Shaping a nanobody against an oyster perlucin-like protein

The binder covers a surface made mostly of loops, where exposed tryptophans and a tyrosine lie near a short strand and several charged side chains. This surface belongs to the target, a perlucin-like protein from the oyster Crassostrea virginica, and the binder is a nanobody (VHH). All structures and shifts in binding described here come from computation, not experiment.

Target sequence: MCKPGWLKHERHCYFFNQTGNTWMNARTTCEENGGSLASIRSSEENSWIVNTFLPPWNSSLCSPEWWNCCQCWIGGNDMYEEGTFTWTSDNNTFGFVNWYPYEPSDTNNQDCVSICRDGHWADCSCGRVWPYICKAPTI

Starting nanobody: QVQLQESGGGLVQAGGSLRLSCAASGNTRGVNGMGWYRQAPGKEREFVAGIFFTHPLYADSVKGRFTISRDNAKNTVYLQMNSLKPEDTAVYYCAAADIKDFEKYWGQGTQVTVSS

This is the structural model for those sequences.
């Protein structure tokens, strides 16, 4: 069903890397392991990811700052066309979205998408080193 | 740049209440958290309460007495301070944060004085 260390949910396998990396290196690592940075296609999938992998709301686990939402990389990005977000897994635009209010910020930088502990998304500088989630089909 | 304007400080008797406001203006796109710190004379600035989007957090010393809230449309945060004690006397500073870049912005502060 899934490789050792990967967790099954529905028809997919998921892997969470707590150590983290930049978005581009995380993307590469997911691809080298037969998957991609996770796409999120429904509110149910979004909630399952948050409840399964993201740490409790607690600044000490992610950062000492109280306002840290424990960001985690997912596969959304607008690298090929500014303002048009697509998933790395299939290069399609998003159907389901769960942005924070006023996100994406659309600051004319190439932006990568993170998911926060409360399940909402923000576009962020791709060079940040954060945990990440890979997603692959079941074997 | 983000500018923060506090209001609502003042003198109050112990047991009384005050409501602080802090409005953010300028380039506020990306400001995801707002909150309050305080600094008494001769002490370090300490966290009081903050709200990240809709998720509030409180220092233990103020839980149950202070309530933080945010007006999503106005980039304004409020701190309702009830059951005030002399040890709450401090300059209260508004802070705003951008989670993307870990930037913090500070207001000029507003004095709260609680007399016994």
């Amino acid at each position: 069903m899934c490789k050792p260390g990967w967790l099954k949910h529905e028809r997919h396998c998921y892997f969470f890397n707590q150590t983290g990396n930049t978005w581009m290196n995380a993307r590469t690592t997911c691809e080298e392991n037969g998957g991609s940075l996770a796409s999120i296609r429904s509110s149910e999938e979004n909630s399952w990811i948050v409840n399964t992998f993201l740490p409790p709301w607690n600044s000490s686990l992610c950062s000492p700052e109280w306002w840290n939402c424990c960001q985690c990389w997912i596969g959304g990005n607008d690298m090929y066309e500014e303002g048009t977000f697509t998933w790395t897994s299939d290069n399609n635009t998003f159907g389901f979205v769960n942005w924070y209010p006023y996100e994406p910020s659309d600051t004319n930088n190439q932006d990568c998408v993170s998911i926060c502990r409360d399940g909402h998304w923000a576009d962020c500088s791709c060079g940040r080193v954060w945990p990440y989630i890979c997603k692959a089909p079941t074997i | 740049q983000v500018q923060l304007q506090e209001s609502g400080g003042g003198l109050v008797q112990a047991g009384g209440s005050l409501r602080l406001s802090c409005a953010a203006s300028g380039n506020t796109r990306g400001v995801n958290g707002m909150g309050w710190y305080r600094q008494a004379p001769g002490k370090e600035r300490e966290f009081v309460a903050g709200i990240f989007f809709t998720h509030p957090l409180y220092a233990d010393s103020v839980k149950g007495r202070f309530t933080i809230s945010r007006d999503n449309a106005k980039n304004t945060v409020y701190l309702q301070m009830n059951s005030l004690k002399p040890e709450d006397t401090a300059v209260y500073y508004c802070a705003a944060a951008d989670i993307k870049d870990f930037e913090k912005y500070w207001g000029q502060g507003t004095q709260v004085t609680v007399s016994s």

Residues are numbered sequentially along each chain, not by an antibody scheme. Every change is made to the nanobody, and each trial is compared with the template, the best design up to that point.

At the start, the nanobody's Tyr37, Phe47 and Leu57 gather around target Trp66. In CDR2, Phe52 lies against the target's Trp57, Trp67, Cys69 and Tyr100. CDR3 meets target Trp67 through Ala97, Phe102 and Lys104, and its Lys100 forms salt bridges with target Glu103 and Asp123.

1. I51L, D98N and F102I together leave computed binding about the same. In CDR2, leucine at 51 only grazes target Trp66, as isoleucine does. In CDR3, Asn98 gives up the aspartate's faint contact with target Trp67, and Ile102 loses the phenylalanine's packing against Trp67 and Arg128. That packing may be dispensable in this design, or the other changes may offset its loss. The template is unchanged.

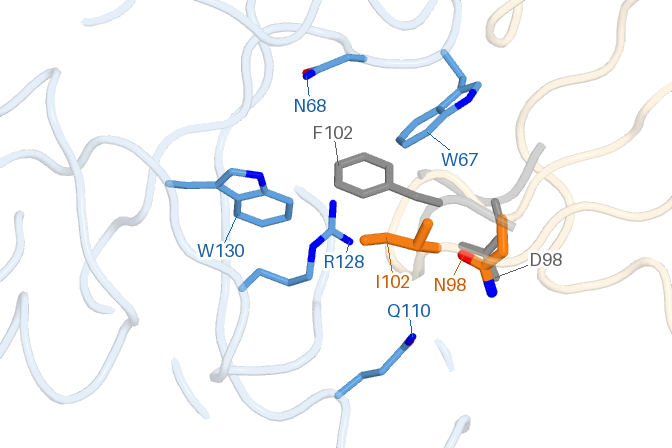
F102I and D98N near target Trp67 and Arg128, with old side chains in gray, new ones in orange and target residues in blue. Each close-up shows one of several predicted models, with close polar atoms joined by dashes; the description keeps to bonds found in a majority of the models.

2. F53Y makes little difference to predicted binding. The CDR2 ring still rests on target Tyr100 and now also meets Pro101, while the added hydroxyl hydrogen-bonds to Glu103. Such a bond may only repay the cost of taking both polar groups out of water. The change is not kept.

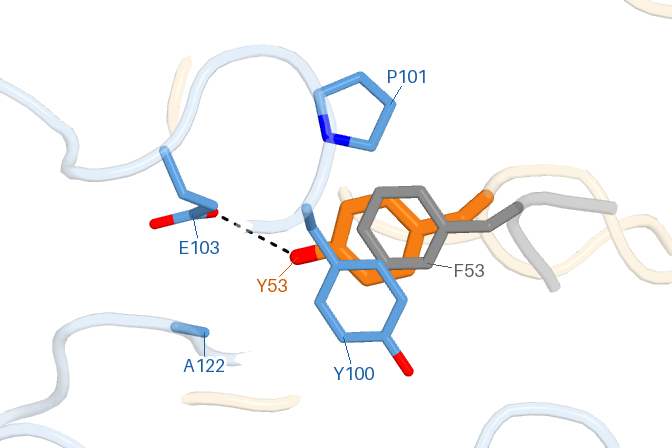
F53Y beside target Tyr100, Pro101 and Glu103.

3. With F102E, computed binding holds roughly level. Phenylalanine packs against target Trp67 and Arg128, whereas glutamate leaves the tryptophan and forms a salt bridge with the arginine. Charge pairing seems to be an even trade for aromatic packing here, and the template keeps Phe102.

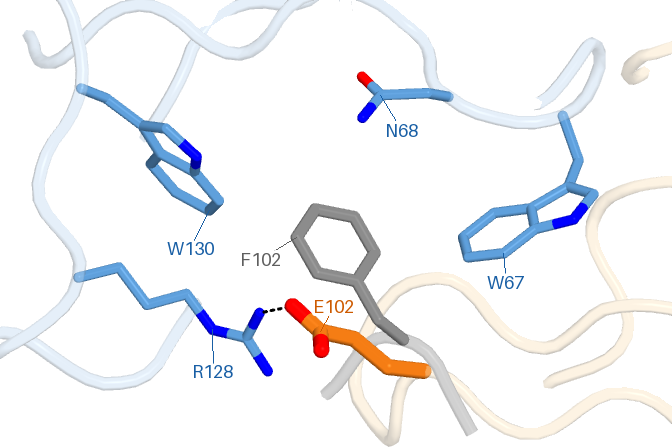
F102E with target Trp67 and Arg128.

4. The combination of F53Y, A97V and D98V is predicted to strengthen binding. Tyr53 again lies on target Tyr100 and bonds to Glu103. Valine at 97 reaches both target Trp66 and Trp67, where alanine packs only on Trp67, and a branched hydrocarbon suits these broad nonpolar rings. Val98 has no lasting contact, while the nanobody's Phe52 gains one with Trp66. Since F53Y alone is neutral, the CDR3 changes probably matter, but their shares cannot be separated. All three enter the template.

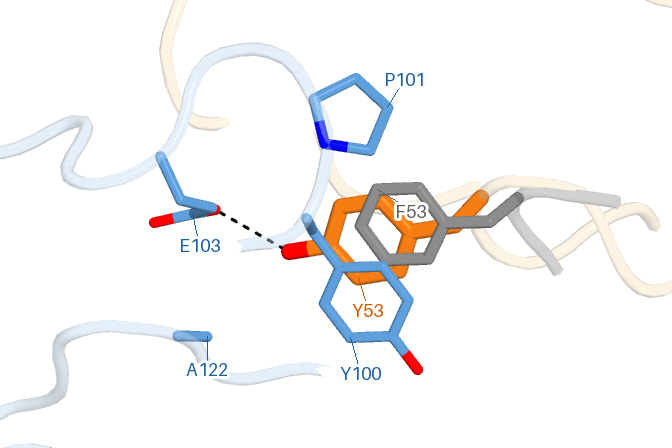
F53Y among target Tyr100, Pro101 and Glu103.

5. Computed binding drops sharply with G35H, Y53M and K100G. In the template, Gly35 of CDR1 sits at the edge of target Trp66, Tyr53 engages Tyr100 and Glu103, and Lys100 pairs with Asp111 and Asp123. The variant has no reliable modelled pose, so its contacts cannot be read. Crowding at 35, loss of the ring at 53 and loss of the charge at 100 are all possible causes. None is kept.

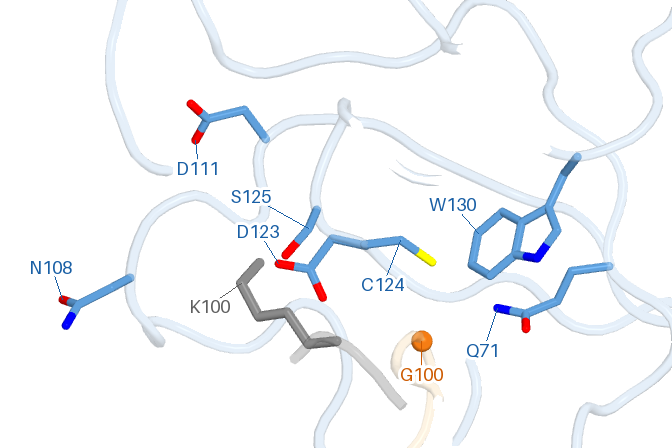
The K100G site with target Asp111, Asp123 and Cys124.

6. I51F is predicted to weaken binding. Isoleucine here hardly reaches target Trp66, and with phenylalanine the complex cannot be placed with confidence. Leucine is tolerated in trial 1, so the larger, rigid ring may disturb the base of CDR2, though no contacts confirm this. Ile51 stays.

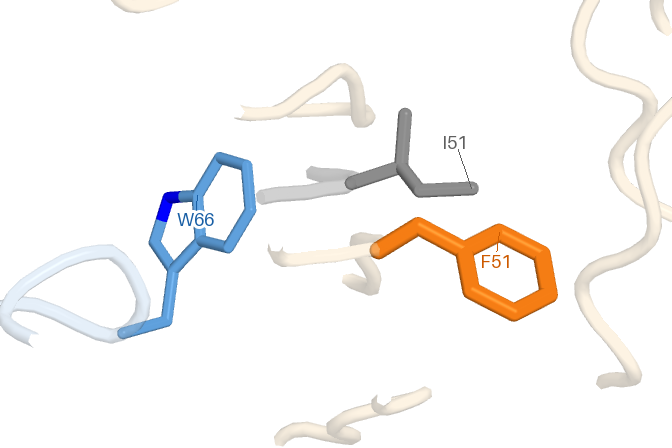
I51F and target Trp66.

7. H55R, V98E and K100H raise computed binding by a large margin. Arg55 keeps the histidine's packing on target Trp57, and Glu98 just brushes Trp67. At 100, the lysine's salt bridges give way to a histidine that hydrogen-bonds to target Asp111 and Ser125, packs along Asp123, Cys124 and Ser125, and pairs backbone to backbone with Ser125.

The rest of CDR3 also gains: Ile99 meets target Ala122, Asp101 bonds to Ser125 and Phe102 reaches Glu65, although Phe52 in CDR2 lets go of Trp57 and Trp66. A compact polar ring may seat CDR3 against the strand better than a flexible lysine, but no change is tested alone. This design becomes the template.

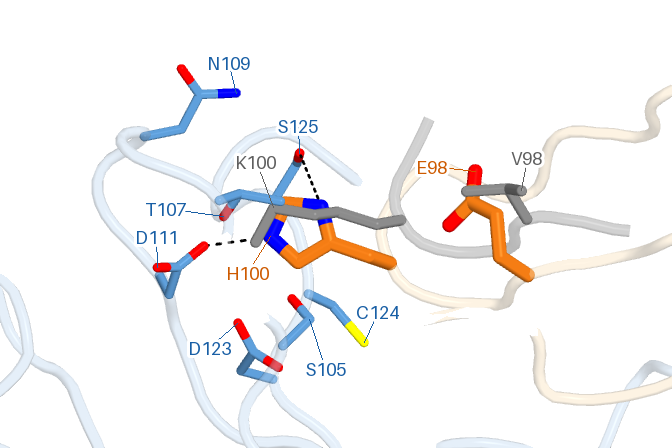
K100H and V98E, shown with target Asp111, Asp123, Cys124 and Ser125.

8. G30I, L57S and V97Y are predicted to weaken binding greatly. Ile30 adds only a glancing contact with target Ser105, and Ser57 loses most of the leucine's contact with Trp66. Tyr97 packs on Trp66 and Trp67, as valine does. Elsewhere, the nanobody's Tyr53, Ile99 and Asp101 lose contacts with target Pro101, Ala122 and Arg128, respectively. A bulky ring at 97 might shift the binder, though the other changes could contribute. The template stands.

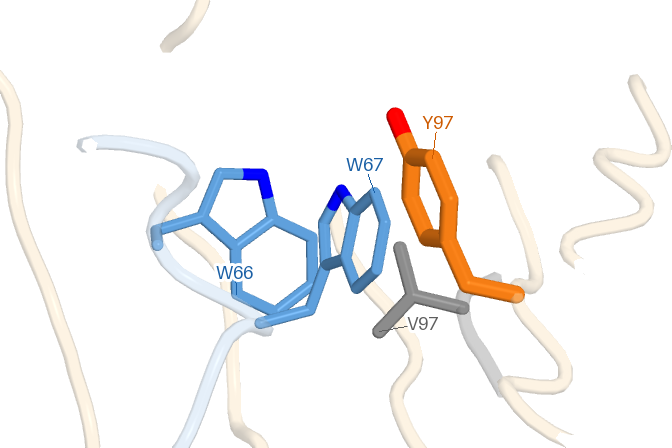
V97Y against target Trp66 and Trp67.

9. Under F52L, E98G and D101A, computed binding goes down steeply. Phe52 spans target Trp67, Cys69 and Tyr100, but leucine retains only Trp67. Gly98 makes no steady contact, and Ala101 loses the aspartate's hydrogen bonds to target Ser125 and Arg128. The nanobody's His100 also loses its bond to Asp111 and its backbone pairing with Ser125. Both CDR2 packing and the CDR3 polar network suffer, so no single change can be blamed, and all are discarded.

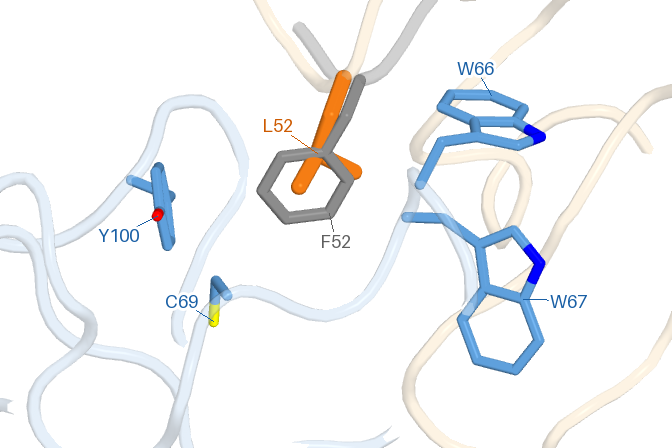
F52L with target Trp67, Cys69 and Tyr100.

10. L57S on its own is predicted to strengthen binding. Leucine packs against target Trp66, while serine scarcely reaches it. The gains appear elsewhere in CDR2, where Tyr53 hydrogen-bonds to the backbone of target Pro101 and Arg55 to that of Asn68. A smaller side chain may let the loop settle into these bonds. The result also suggests that the loss in trial 8 involves G30I or V97Y. Ser57 joins the template.

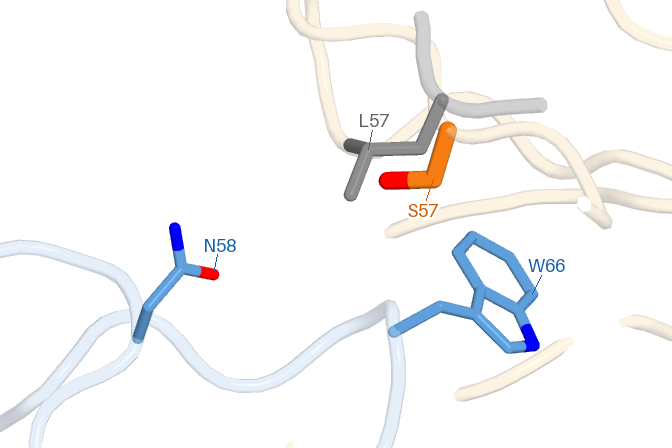
L57S near target Asn58 and Trp66.

11. F102G sends computed binding far down. In this template, Phe102 lies against the target's Ser63, Glu65, Trp67, Asn68 and Arg128. Glycine keeps only a trace of contact with Arg128, and the nanobody's Lys104 leaves Trp67. Isoleucine and glutamate are tolerated in the starting design, so either the ring has grown more important as CDR3 has changed, or the position needs some side chain to fill space and restrain the loop. Phe102 is retained.

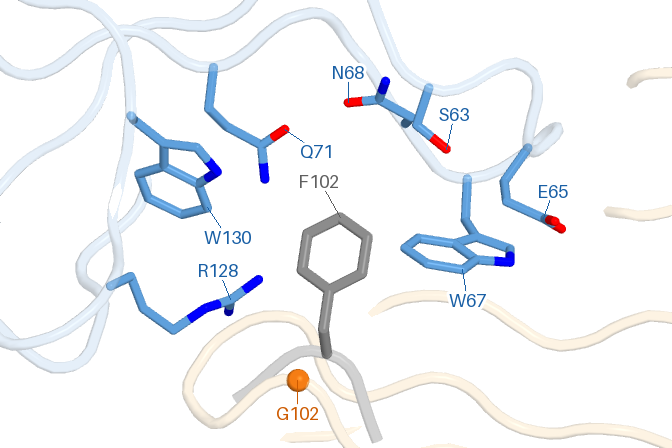
F102G among target Ser63, Glu65, Trp67, Asn68 and Arg128.

12. A large fall in predicted binding follows R55F, V97T and H100S. Arg55 packs on target Trp57 and bonds to the backbone of Trp66 and Asn68. Phenylalanine has no side-chain donors for such bonds and lies instead against Tyr100 and His120. Thr97 keeps the valine's contacts with Trp66 and Trp67. Ser100 bonds to target Gln110 and Arg128 but abandons the histidine's hold on Asp111 and the stretch from Asp123 to Ser125. Losing these polar anchors plausibly explains the fall, and the template remains as it is.

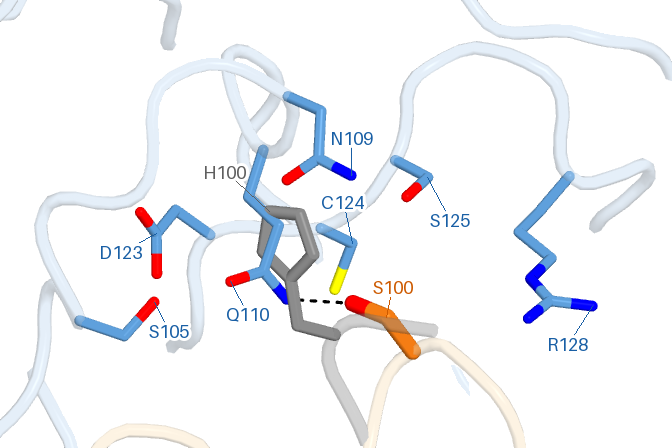
H100S with target Gln110, Asp123, Ser125 and Arg128.

13. Computed binding goes down with Y53W. Tryptophan still packs on target Tyr100 and Pro101, but the tyrosine's hydrogen bond to the Pro101 backbone disappears. In this template the site seems to prefer a well-placed hydroxyl to a larger ring, so Tyr53 stays.

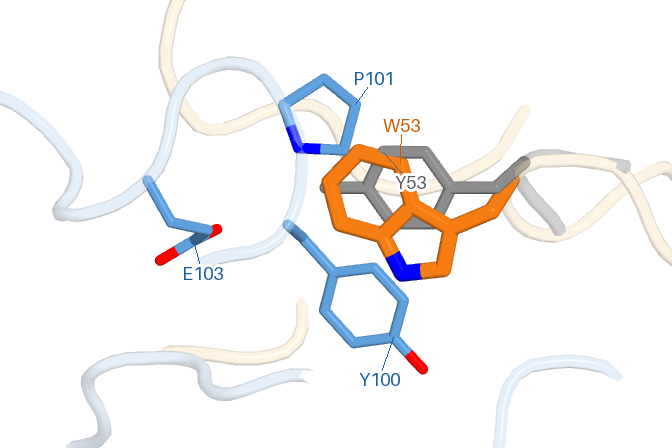
Y53W beside target Tyr100 and Pro101.

14. G50A is predicted to weaken binding substantially. The added methyl group, at the start of CDR2, packs on target Trp66, which glycine only skims. Meanwhile, the nanobody's Phe52 loses target Tyr100, and Tyr53 moves from Pro101 toward Glu103. Even one methyl appears enough to displace the loop, so this new contact likely reflects crowding. The change is dropped.

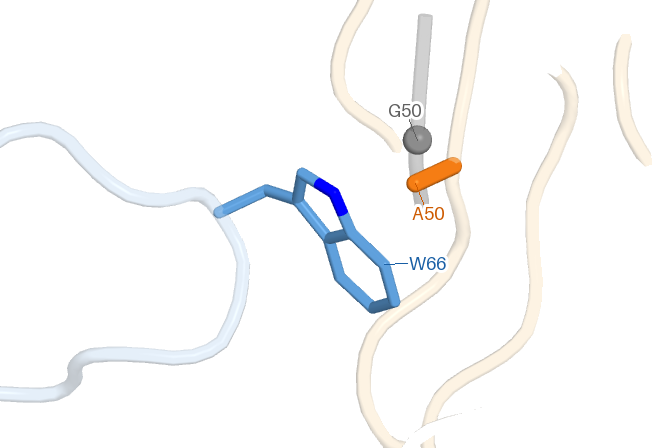
G50A next to target Trp66.

15. G35W brings a steep decline in computed binding. Glycine here lies just within reach of target Trp66, and the tryptophan variant yields no dependable pose. Together with the histidine variant of trial 5, this suggests there is no room for a ring at 35. The template keeps its glycine.

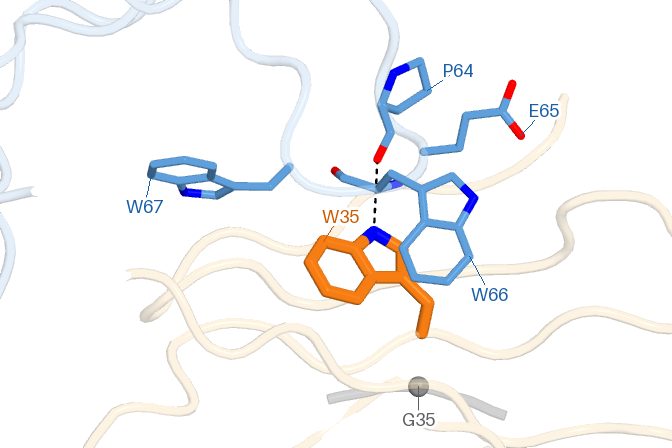
The G35W site with target Glu65, Trp66 and Trp67.

16. With I99R, F102G and K104L, predicted binding is much weaker. Arg99 trades the isoleucine's packing on target Ala122 for salt bridges to Glu103 and Asp123 and a hydrogen bond to Ser105. Leu104 packs on Trp67 as lysine does, while Gly102 gives up nearly all of the phenylalanine's contacts. F102G alone causes a large computed loss, so it could account for this one, and the new salt bridges do not rescue it. Nothing is carried forward.

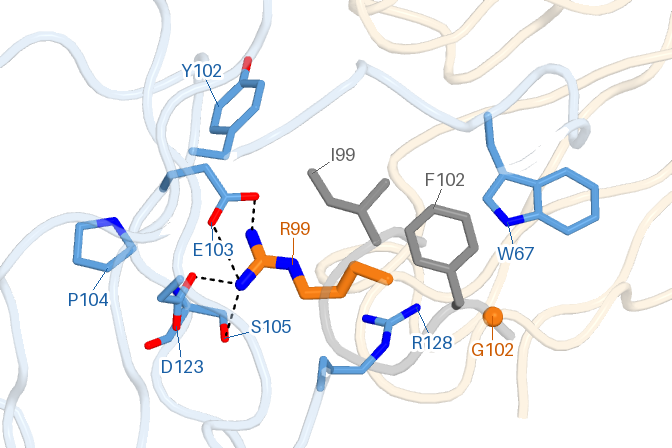
I99R and F102G with target Trp67, Glu103, Asp123 and Arg128.

17. G33Y is predicted to weaken binding markedly. Glycine at this CDR1 position is only just in contact with target Trp66, whereas tyrosine packs on both Trp66 and Trp67. However, the nanobody's Val97 loses Trp66, Phe102 loses target Ser63, and Tyr53 loses its bond to Pro101. New contacts from CDR1 and the framework to target Tyr102 suggest that the ring tilts the binder out of its former seat. Gly33 remains.

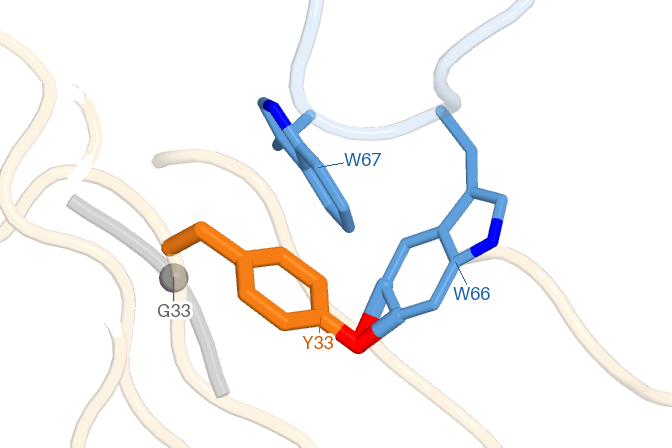
G33Y against target Trp66 and Trp67.

The best design overall is the template from trial 10, which carries F53Y, H55R, L57S, A97V, D98E and K100H relative to the start. It is predicted to bind far more strongly than the starting nanobody, and its interface is modelled with confidence.

Final nanobody: QVQLQESGGGLVQAGGSLRLSCAASGNTRGVNGMGWYRQAPGKEREFVAGIFYTRPSYADSVKGRFTISRDNAKNTVYLQMNSLKPEDTAVYYCAAVEIHDFEKYWGQGTQVTVSS

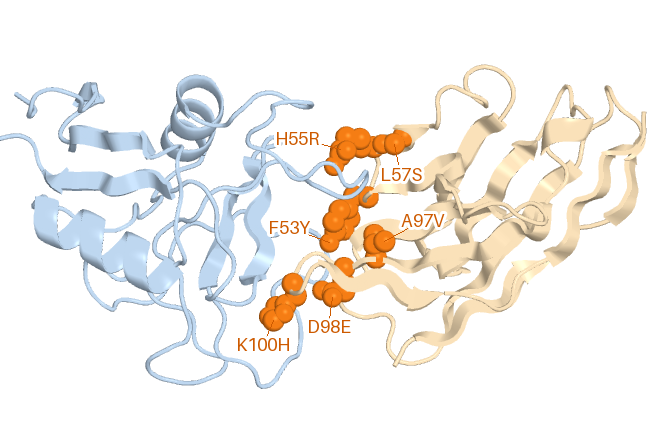
The final complex, with the target in pale blue, the nanobody in pale orange and the side chains that differ from the start as orange spheres.

The predictions favor a binder that surrounds the target's Trp66 and Trp67 while leaving them room. Nanobody Tyr37, Phe47, Val97, Phe102 and Lys104 supply the contacts, with glycines at 33, 35 and 50 apparently providing the space. In CDR2, the preferred arrangement has phenylalanine at 52 reaching target Tyr100, tyrosine at 53 bonding to the Pro101 backbone, arginine at 55 bonding to the backbone of Trp66 and Asn68, and a small serine at 57. In CDR3, histidine at 100 and aspartate at 101 hold target Asp111, Ser125 and Arg128, though their support comes only from combined changes.

The computed results argue against enlarging the glycines at 33, 35 and 50, placing phenylalanine at 51 or tryptophan at 53, and removing the side chain at 102. On this surface, they favor added contacts only when the existing fit of CDR2 and CDR3 is preserved or improved.